Fitting a minibinder to an actinomycete N-acetyltransferase

The surface covered on this actinomycete N-acetyltransferase is a patchwork of loops and helices, with charged side chains beside hydrophobic ones. A 67-residue minibinder meets it with four strands, their connecting loops and a long tail. Nothing here is measured: structures and outcomes alike are computational predictions.

Target sequence: MTDTRTWRLEAATPDAAPEIHGLRERLADWLHEKGIQQWPRGEVTLDRIASEIERAEWHCVRLPELGVVAGMRVLWSDPDFWGEDTTPAVYVHGLMVDRSMARTGMGTFLLESAADLGRAAGVDTLRLDCAESNDVLRSYYAAHGFREVGRHVVRGLFPVTLFERLIDRNAATSPR

Starting binder: DIYILDSYYNEENGYYVASVYTKNPDSDKYTLYNIILYKGKWRIIGYDEDYDPDKDDEDDDAYYLIF

Predicted starting complex, target first:
């Protein structure tokens, strides 16, 4: 069992761009081997990731000797997916866990870290999406306390399910 | 018996990864090991003692259609 106490989410710096891109490409290969046509290799360029890092949108987890093993893109508005929605929220895209870290709880760590970022920024809602056709991810997010709240067709071609979860700002107040 | 689930190369950091699993002696579950080969040496970097190969697609990975 990997000890999650050593994991730290950090803002990506420009030198992380090749590793985040490499992680994306390795996951694309893995999805292809599974017969899932969701992240084609080469769809996202290194230059695109580098510019997103320049806008402070990427966060990642690095481990000694292993480099970047997980990452996610964190936004504070998402009109392409949610329209002109005024809800104060934190939005997650590109949530990635390297296969070497599968089943270690890293995905839960990323989601809880995104909630922590939202809490620190004073928002109470965590939002994300996945392809409408991806039953595995829809079940995964439901198991992590997300509820389906909408549907959007990205660029007129790609239906996605919209999810949100409340960020608990209150500790339990009933002493035992 | 040792079963191989997955293997690949991390080009940016120069190591191979293998995910392997073997039957636990005292349960109907398996232990999955994530191991690396780096500079000629194998290291276990993580494990899951409750791995069910019939439910492999229920791991905690996430992905989405648009980057």

At the outset, binder Tyr8 lies against target Arg26, Asp98 and Arg99, binder Tyr15 and Ile36 touch target Leu66, and the tail reaches target Trp30 and Gly94. In each round, a script applies changes to the running best, initially this starting design.

Problem: What would you expect from applying Y8K+Y63Q to the binder?

Solution: Expect much weaker binding, so the starting design stays. Binder Tyr8 had hydrogen-bonded to target Asp98 and the Ser100 backbone, while tail residue Tyr63 lay against target Trp30, Leu31 and Leu137. The variant cannot be placed reliably on the target. Trading broad aromatic rings for flexible polar chains plausibly costs packing, but either change could be responsible.

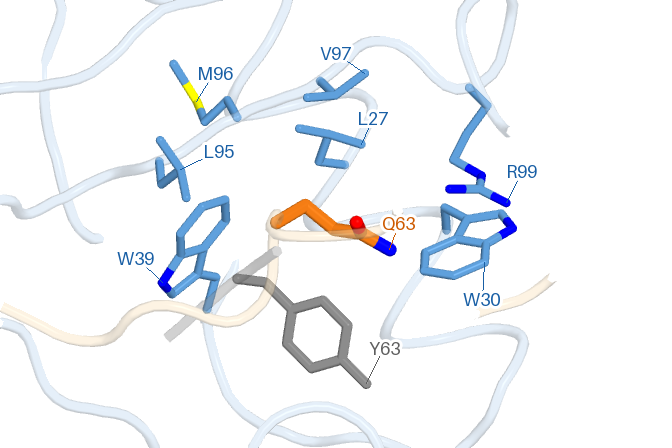
Y63Q near target Trp30, Leu95 and Val97, with the old side chain gray, the new one orange and target residues blue. Here and below, any dashes link polar atoms that lie close in one sampled model; only those that persist from model to model count as bonds in the text.

Problem: Hypothetically, would Y47P+Y64S make binding worse or better?

Solution: Neither, by prediction, and the pair is not kept. Binder Tyr47, on the fourth strand, only grazed target Thr2, and proline finds no steady partner. In the tail, Ser64 brushes target Trp39 and Leu95 as lightly as tyrosine did. Neither ring appears to contribute much in this design.

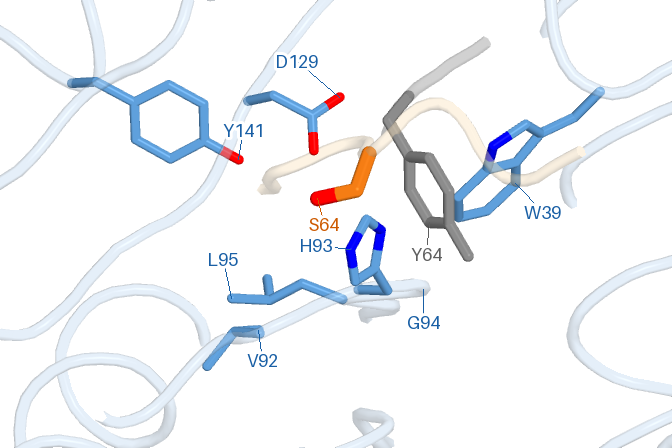
Y64S near target Trp39, Gly94, Leu95 and Tyr141.

Problem: Should E12D+Y47F be considered a downgrade from the running best?

Solution: Yes, a large predicted downgrade, and it is dropped. Binder loop residue Glu12 had touched target Pro18 and Glu19 and formed a salt bridge with Arg26. Aspartate keeps the charge with less reach, while Y47F removes a hydroxyl from a marginal contact. No dependable bound arrangement emerges, and the old contacts do not explain so severe a result.

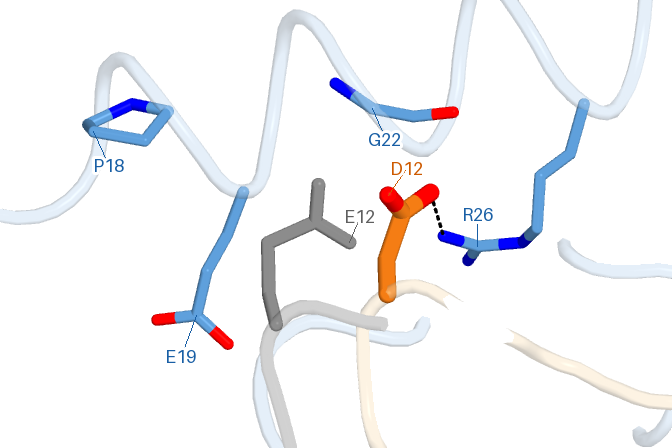
E12D near target Pro18, Glu19 and Arg26.

Problem: Would you expect D6E+G46F to loosen the binder's hold?

Solution: No, the modelled hold tightens, and both changes join the running best. On the first strand, binder Asp6 sat near the like charge of target Glu33. The longer Glu6 hydrogen-bonds to target Trp30 and forms a salt bridge with Arg99. On the fourth strand, Phe46 rests against target Arg103 and Thr104, where glycine offered no side chain. Better charge pairing, added packing or both could account for the gain.

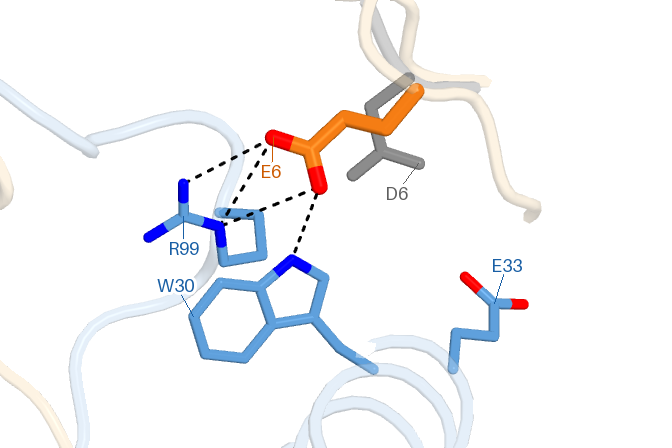
D6E near target Trp30, Glu33 and Arg99.

Problem: Does L5Q+Y8N affect how the binder binds?

Solution: It seems to: predicted binding weakens sharply, and neither first-strand change is kept. Binder Leu5 only skimmed target Arg103, whereas Tyr8 packed and hydrogen-bonded along the target's Asp98 to Ser100 loop. The variant has no trustworthy placement. Losing Tyr8 is again a suspect, although a polar residue at position 5 might also unsettle the binder's fold.

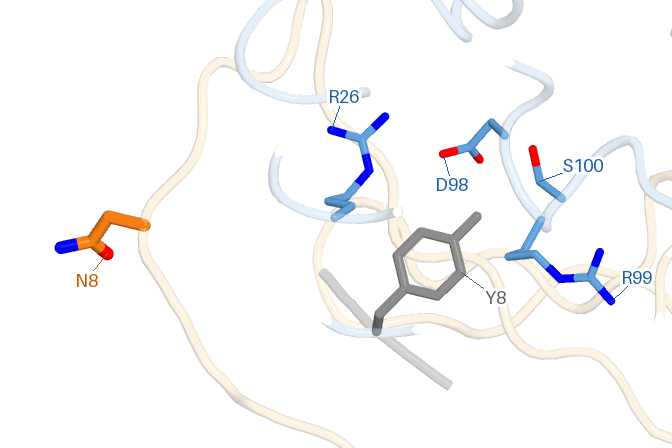
Y8N near target Arg26, Asp98, Arg99 and Ser100, with the variant laid onto the earlier design's pose.

Problem: Would E12W+D61L+L65I+I66F compromise the hold?

Solution: Yes, the computed hold weakens, and the running best stands. Binder Trp12 touches target Pro18 but lacks the salt bridge to Arg26. In the tail, Leu61 trades hydrogen bonds to the target's Gly105 and Met106 backbone for contact with Trp30 and Val136. Binder Ile65 loses leucine's packing around target Val92 and Leu95, and binder Phe66 has no lasting contact. Hydrophobic character alone, it seems, does not ensure a fit.

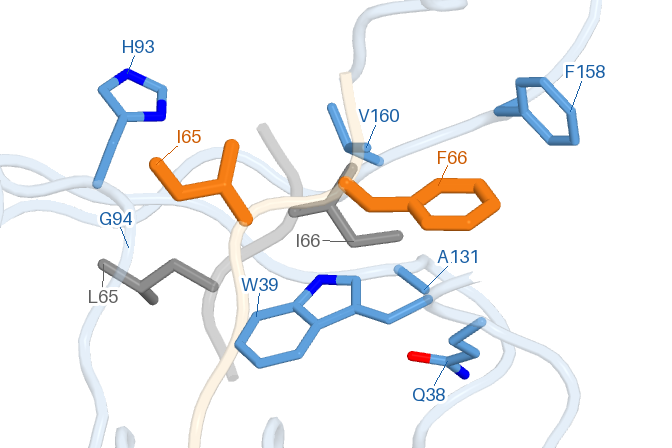
L65I+I66F near target Gln38, Trp39, His93 and Gly94.

Problem: What would you expect from L32Y+Y38K?

Solution: Expect stronger binding; both third-strand changes carry forward. Binder Tyr32 leans on target Arg103, as leucine did, and aromatic rings often suit arginine's flat charged end. Binder Lys38 hydrogen-bonds to the backbone of target Glu65, where tyrosine had no steady contact. Either could supply the improvement.

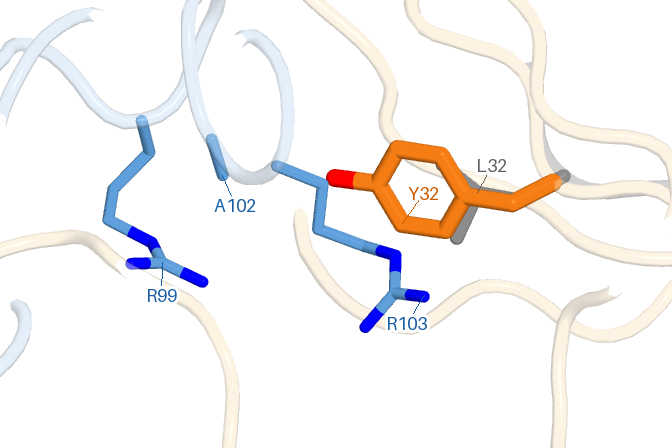
L32Y near target Arg99, Ala102 and Arg103.

Problem: Would D59G+D61P make binding worse or better?

Solution: Neither, as modelled, so both aspartates stay. These tail residues had each formed a salt bridge with target Arg99. Binder Gly59 hardly reaches the target, while Pro61 settles against target Val136, Leu137 and Tyr140. New nonpolar packing may offset the lost charge pairing.

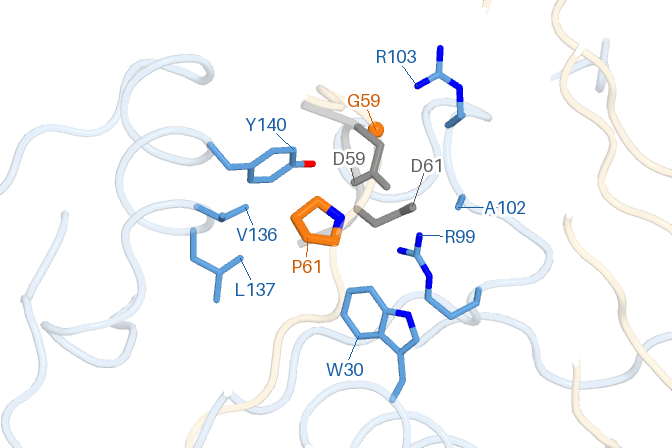
D59G+D61P near target Arg99, Arg103, Val136 and Tyr140.

Problem: Is A62K+F67M a downgrade from the running best?

Solution: No, it is predicted to be a lateral move, and is not adopted. Binder position 62 shifts from target Tyr140 and Tyr141 to Trp30. At the tail's tip, Met67 keeps phenylalanine's contact with target Val154 and Phe158, exchanging Glu43 and Arg155 for Phe81. Flexible, hydrophobic methionine seems an adequate substitute.

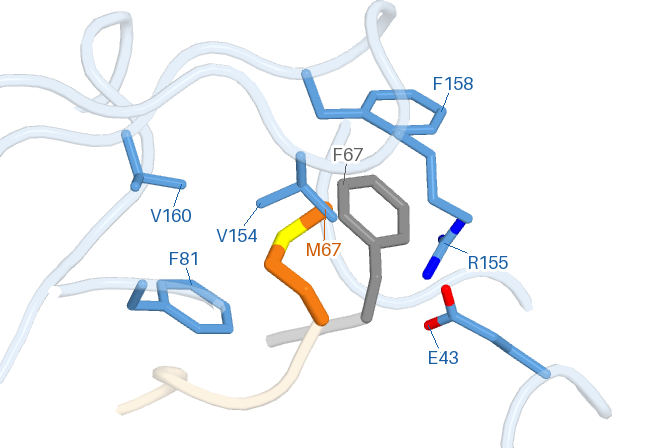
F67M near target Phe81, Val154 and Phe158.

Problem: Would you expect E6D+N10D+N13R+D48N to loosen the hold?

Solution: Yes, the predicted hold loosens, and the set is discarded. Binder Asp6 retains its bonds to target Trp30 and Arg99. Binder Asp10 pairs with target Arg26, and binder Arg13 with target Asp98, but each also sits near the other's partner, a like charge. Binder Asn48 loses the salt bridge to target Arg103, and binder Tyr8 loses contact with target Arg26 and Asp98. The new charges may be competing with that tyrosine.

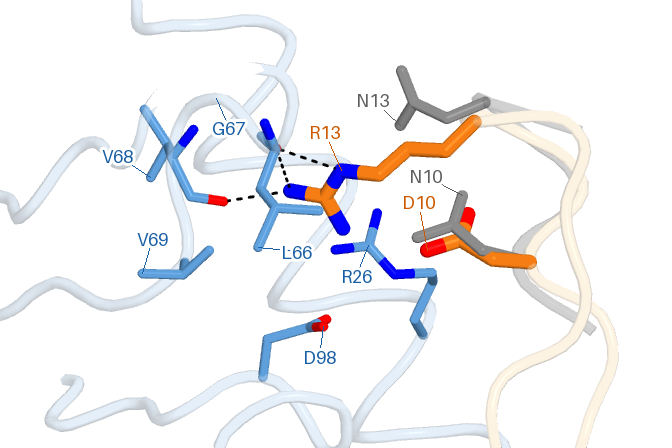
N10D+N13R near target Arg26, Leu66 and Asp98, with the old binder laid onto the new pose.

Problem: Does Y32E+I45Q affect binding?

Solution: It seems to: computed binding falls steeply, so neither change survives. Binder Glu32 replaces ring packing against target Arg103 with a salt bridge. On the fourth strand, Gln45 leaves target Ser100 for Thr2 and Leu66. Binder Tyr8 and Asn34 also lose hydrogen bonds to the target backbone at Arg99 and Ala102, suggesting that the strands sit less well on this loop despite the new charge pair.

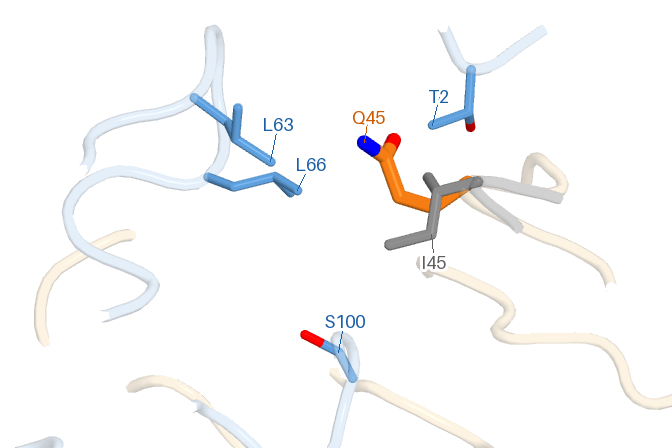
I45Q near target Thr2, Leu66 and Ser100.

Problem: Would F46A+Y63I compromise the hold?

Solution: Unlikely; the predicted hold is about the same, and the running best remains. Binder Ala46 gives up most of phenylalanine's contact with target Thr2, Arg103 and Thr104. Binder Ile63 leaves target Trp30, keeps Val97 and gains Leu95 and Tyr140. Either both rings are dispensable or the tail's new packing compensates.

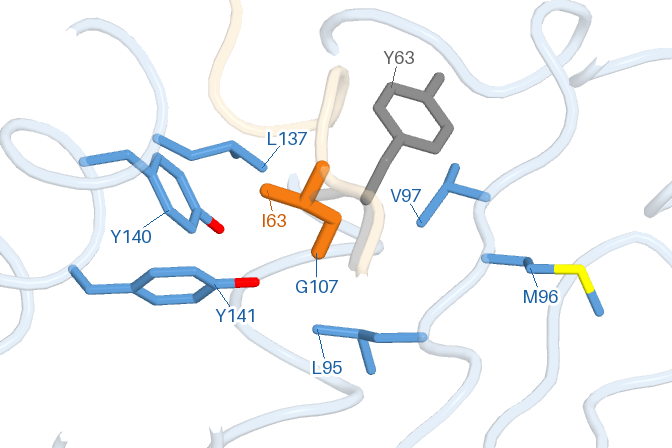
Y63I near target Leu95, Val97 and Tyr140.

Problem: What would you expect from F46I+Y51I?

Solution: Expect far weaker binding; the pair is set aside. Binder Ile46 makes no stable contact, while loop residue Ile51 still touches target Arg103. Binder Tyr8 and Asn34 again lose their bonds to the target's Arg99 and Ala102 backbone. Since alanine was tolerated at position 46, the missing ring there is an incomplete explanation. Isoleucine's branched shape or the loss of Tyr51 may shift the strands.

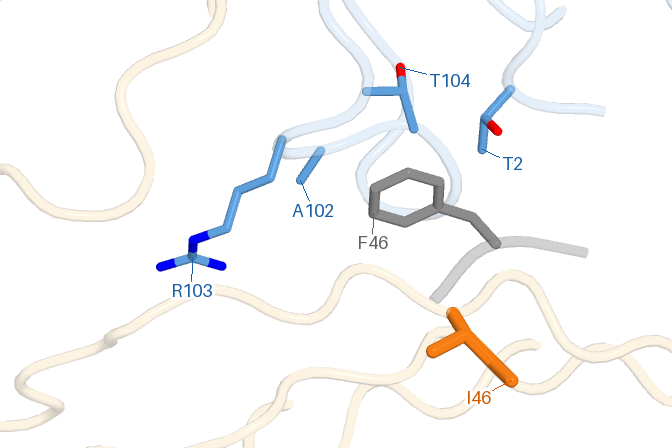
F46I near target Thr2, Arg103 and Thr104.

Problem: Would S19L+Y32F+Y64L+L65F make binding worse or better?

Solution: Better, by prediction, and all four enter the running best. On the second strand, Leu19 presses against target Arg99, which serine scarcely reached. Binder Phe32 keeps target Arg103 and adds Ala102. In the tail, Leu64 extends its contacts from target Leu95 to Leu137 and Tyr140, while binder Phe65 moves from target Trp39 to Leu27, Leu31 and Met96. Improved nonpolar packing is a plausible cause, though no single change can claim it.

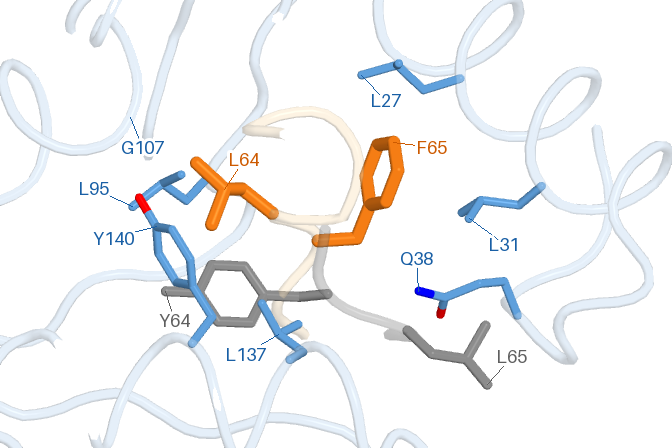
Y64L+L65F near target Leu27, Leu31, Leu95 and Tyr140, with the old binder laid onto the new pose.

Problem: Should E12H+D60L count as a downgrade?

Solution: No, the prediction is essentially level, and neither is kept. Binder His12 touches target Pro18 and Glu19 without the Arg26 salt bridge. Binder Leu60 swaps a salt bridge with target Arg99 for packing against Tyr140. Neither bridge appears essential when other contacts replace it.

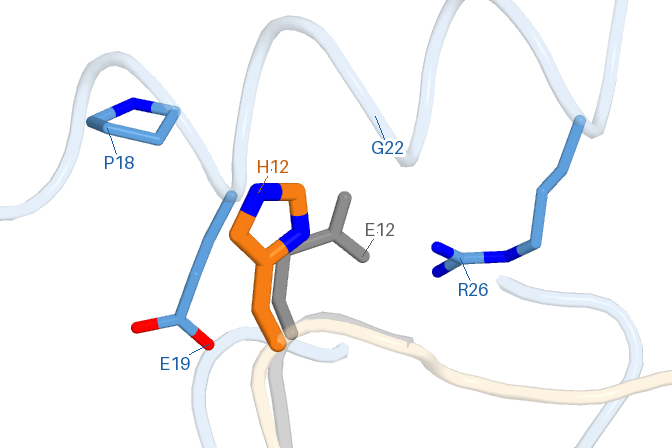
E12H near target Pro18, Glu19 and Arg26.

Problem: Would you expect Y15F+L19S+F32L+K38H to loosen the hold?

Solution: Yes, the modelled hold loosens greatly, and the changes are dropped. Lacking a hydroxyl, second-strand Phe15 still touches target Leu66 but cannot hydrogen-bond to its backbone. Binder His38 loses the bond to the target's Glu65 backbone, binder Ser19 only brushes target Arg99, and binder Leu32 gives up target Ala102. Binder Tyr8 also loses part of its grip. These losses probably add up.

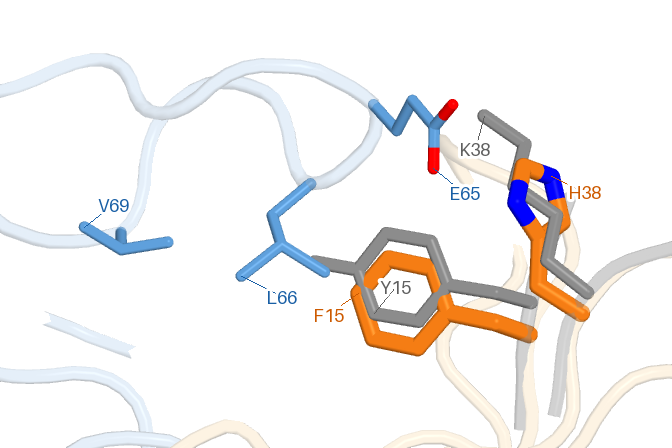
Y15F+K38H near target Glu65, Leu66 and Val69.

The best design overall carries D6E+S19L+L32F+Y38K+G46F+Y64L+L65F. It is predicted to bind far better than the start, with a confidently modelled interface.

Final binder: DIYILESYYNEENGYYVALVYTKNPDSDKYTFYNIILKKGKWRIIFYDEDYDPDKDDEDDDAYLFIF

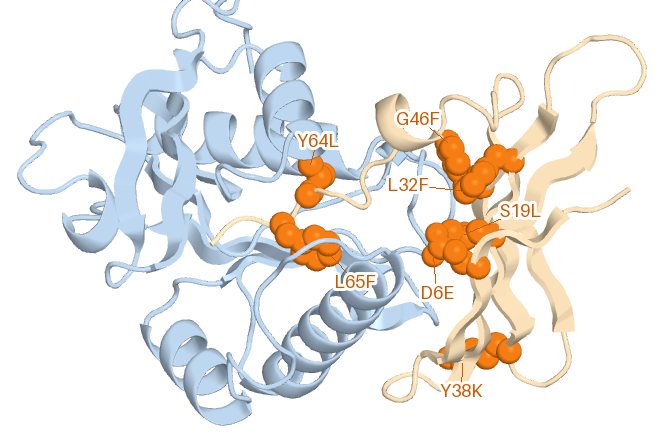
The whole final complex, with the target pale blue, the binder pale orange and side chains that differ from the start as orange spheres.

The predictions favor strands that hydrogen-bond to the backbone of the target's loops. Binder Tyr8 and Asn34 do this between target Arg99 and Ala102, while binder Asn13, Tyr15 and Lys38 do it at target Glu65 and Leu66. Around target Arg99 and Arg103, the favored binder mixes acids, Glu6 and Asp48, with packing surfaces: Leu19, an aromatic ring at 32, and Tyr51. Binder Phe46 adds contact, though alanine can serve in at least one combination.

In the tail, the predictions favor hydrophobic residues from 63 to 67, with Leu64 and Phe65 against target helices and Ile66 against target strands. Several tail substitutions are tolerated, but shape seems to matter at 65 and 66.

Because changes always come in groups, the cautions are inferences. The predictions argue against replacing binder Tyr8, making positions 32 and 45 polar together, pairing isoleucines at 46 and 51, or adding charges beside target Arg26 and Asp98. Above all, they favor leaving Tyr8 well seated: every variant predicted to bind worse either loses some of that residue's contacts or cannot be placed reliably at all.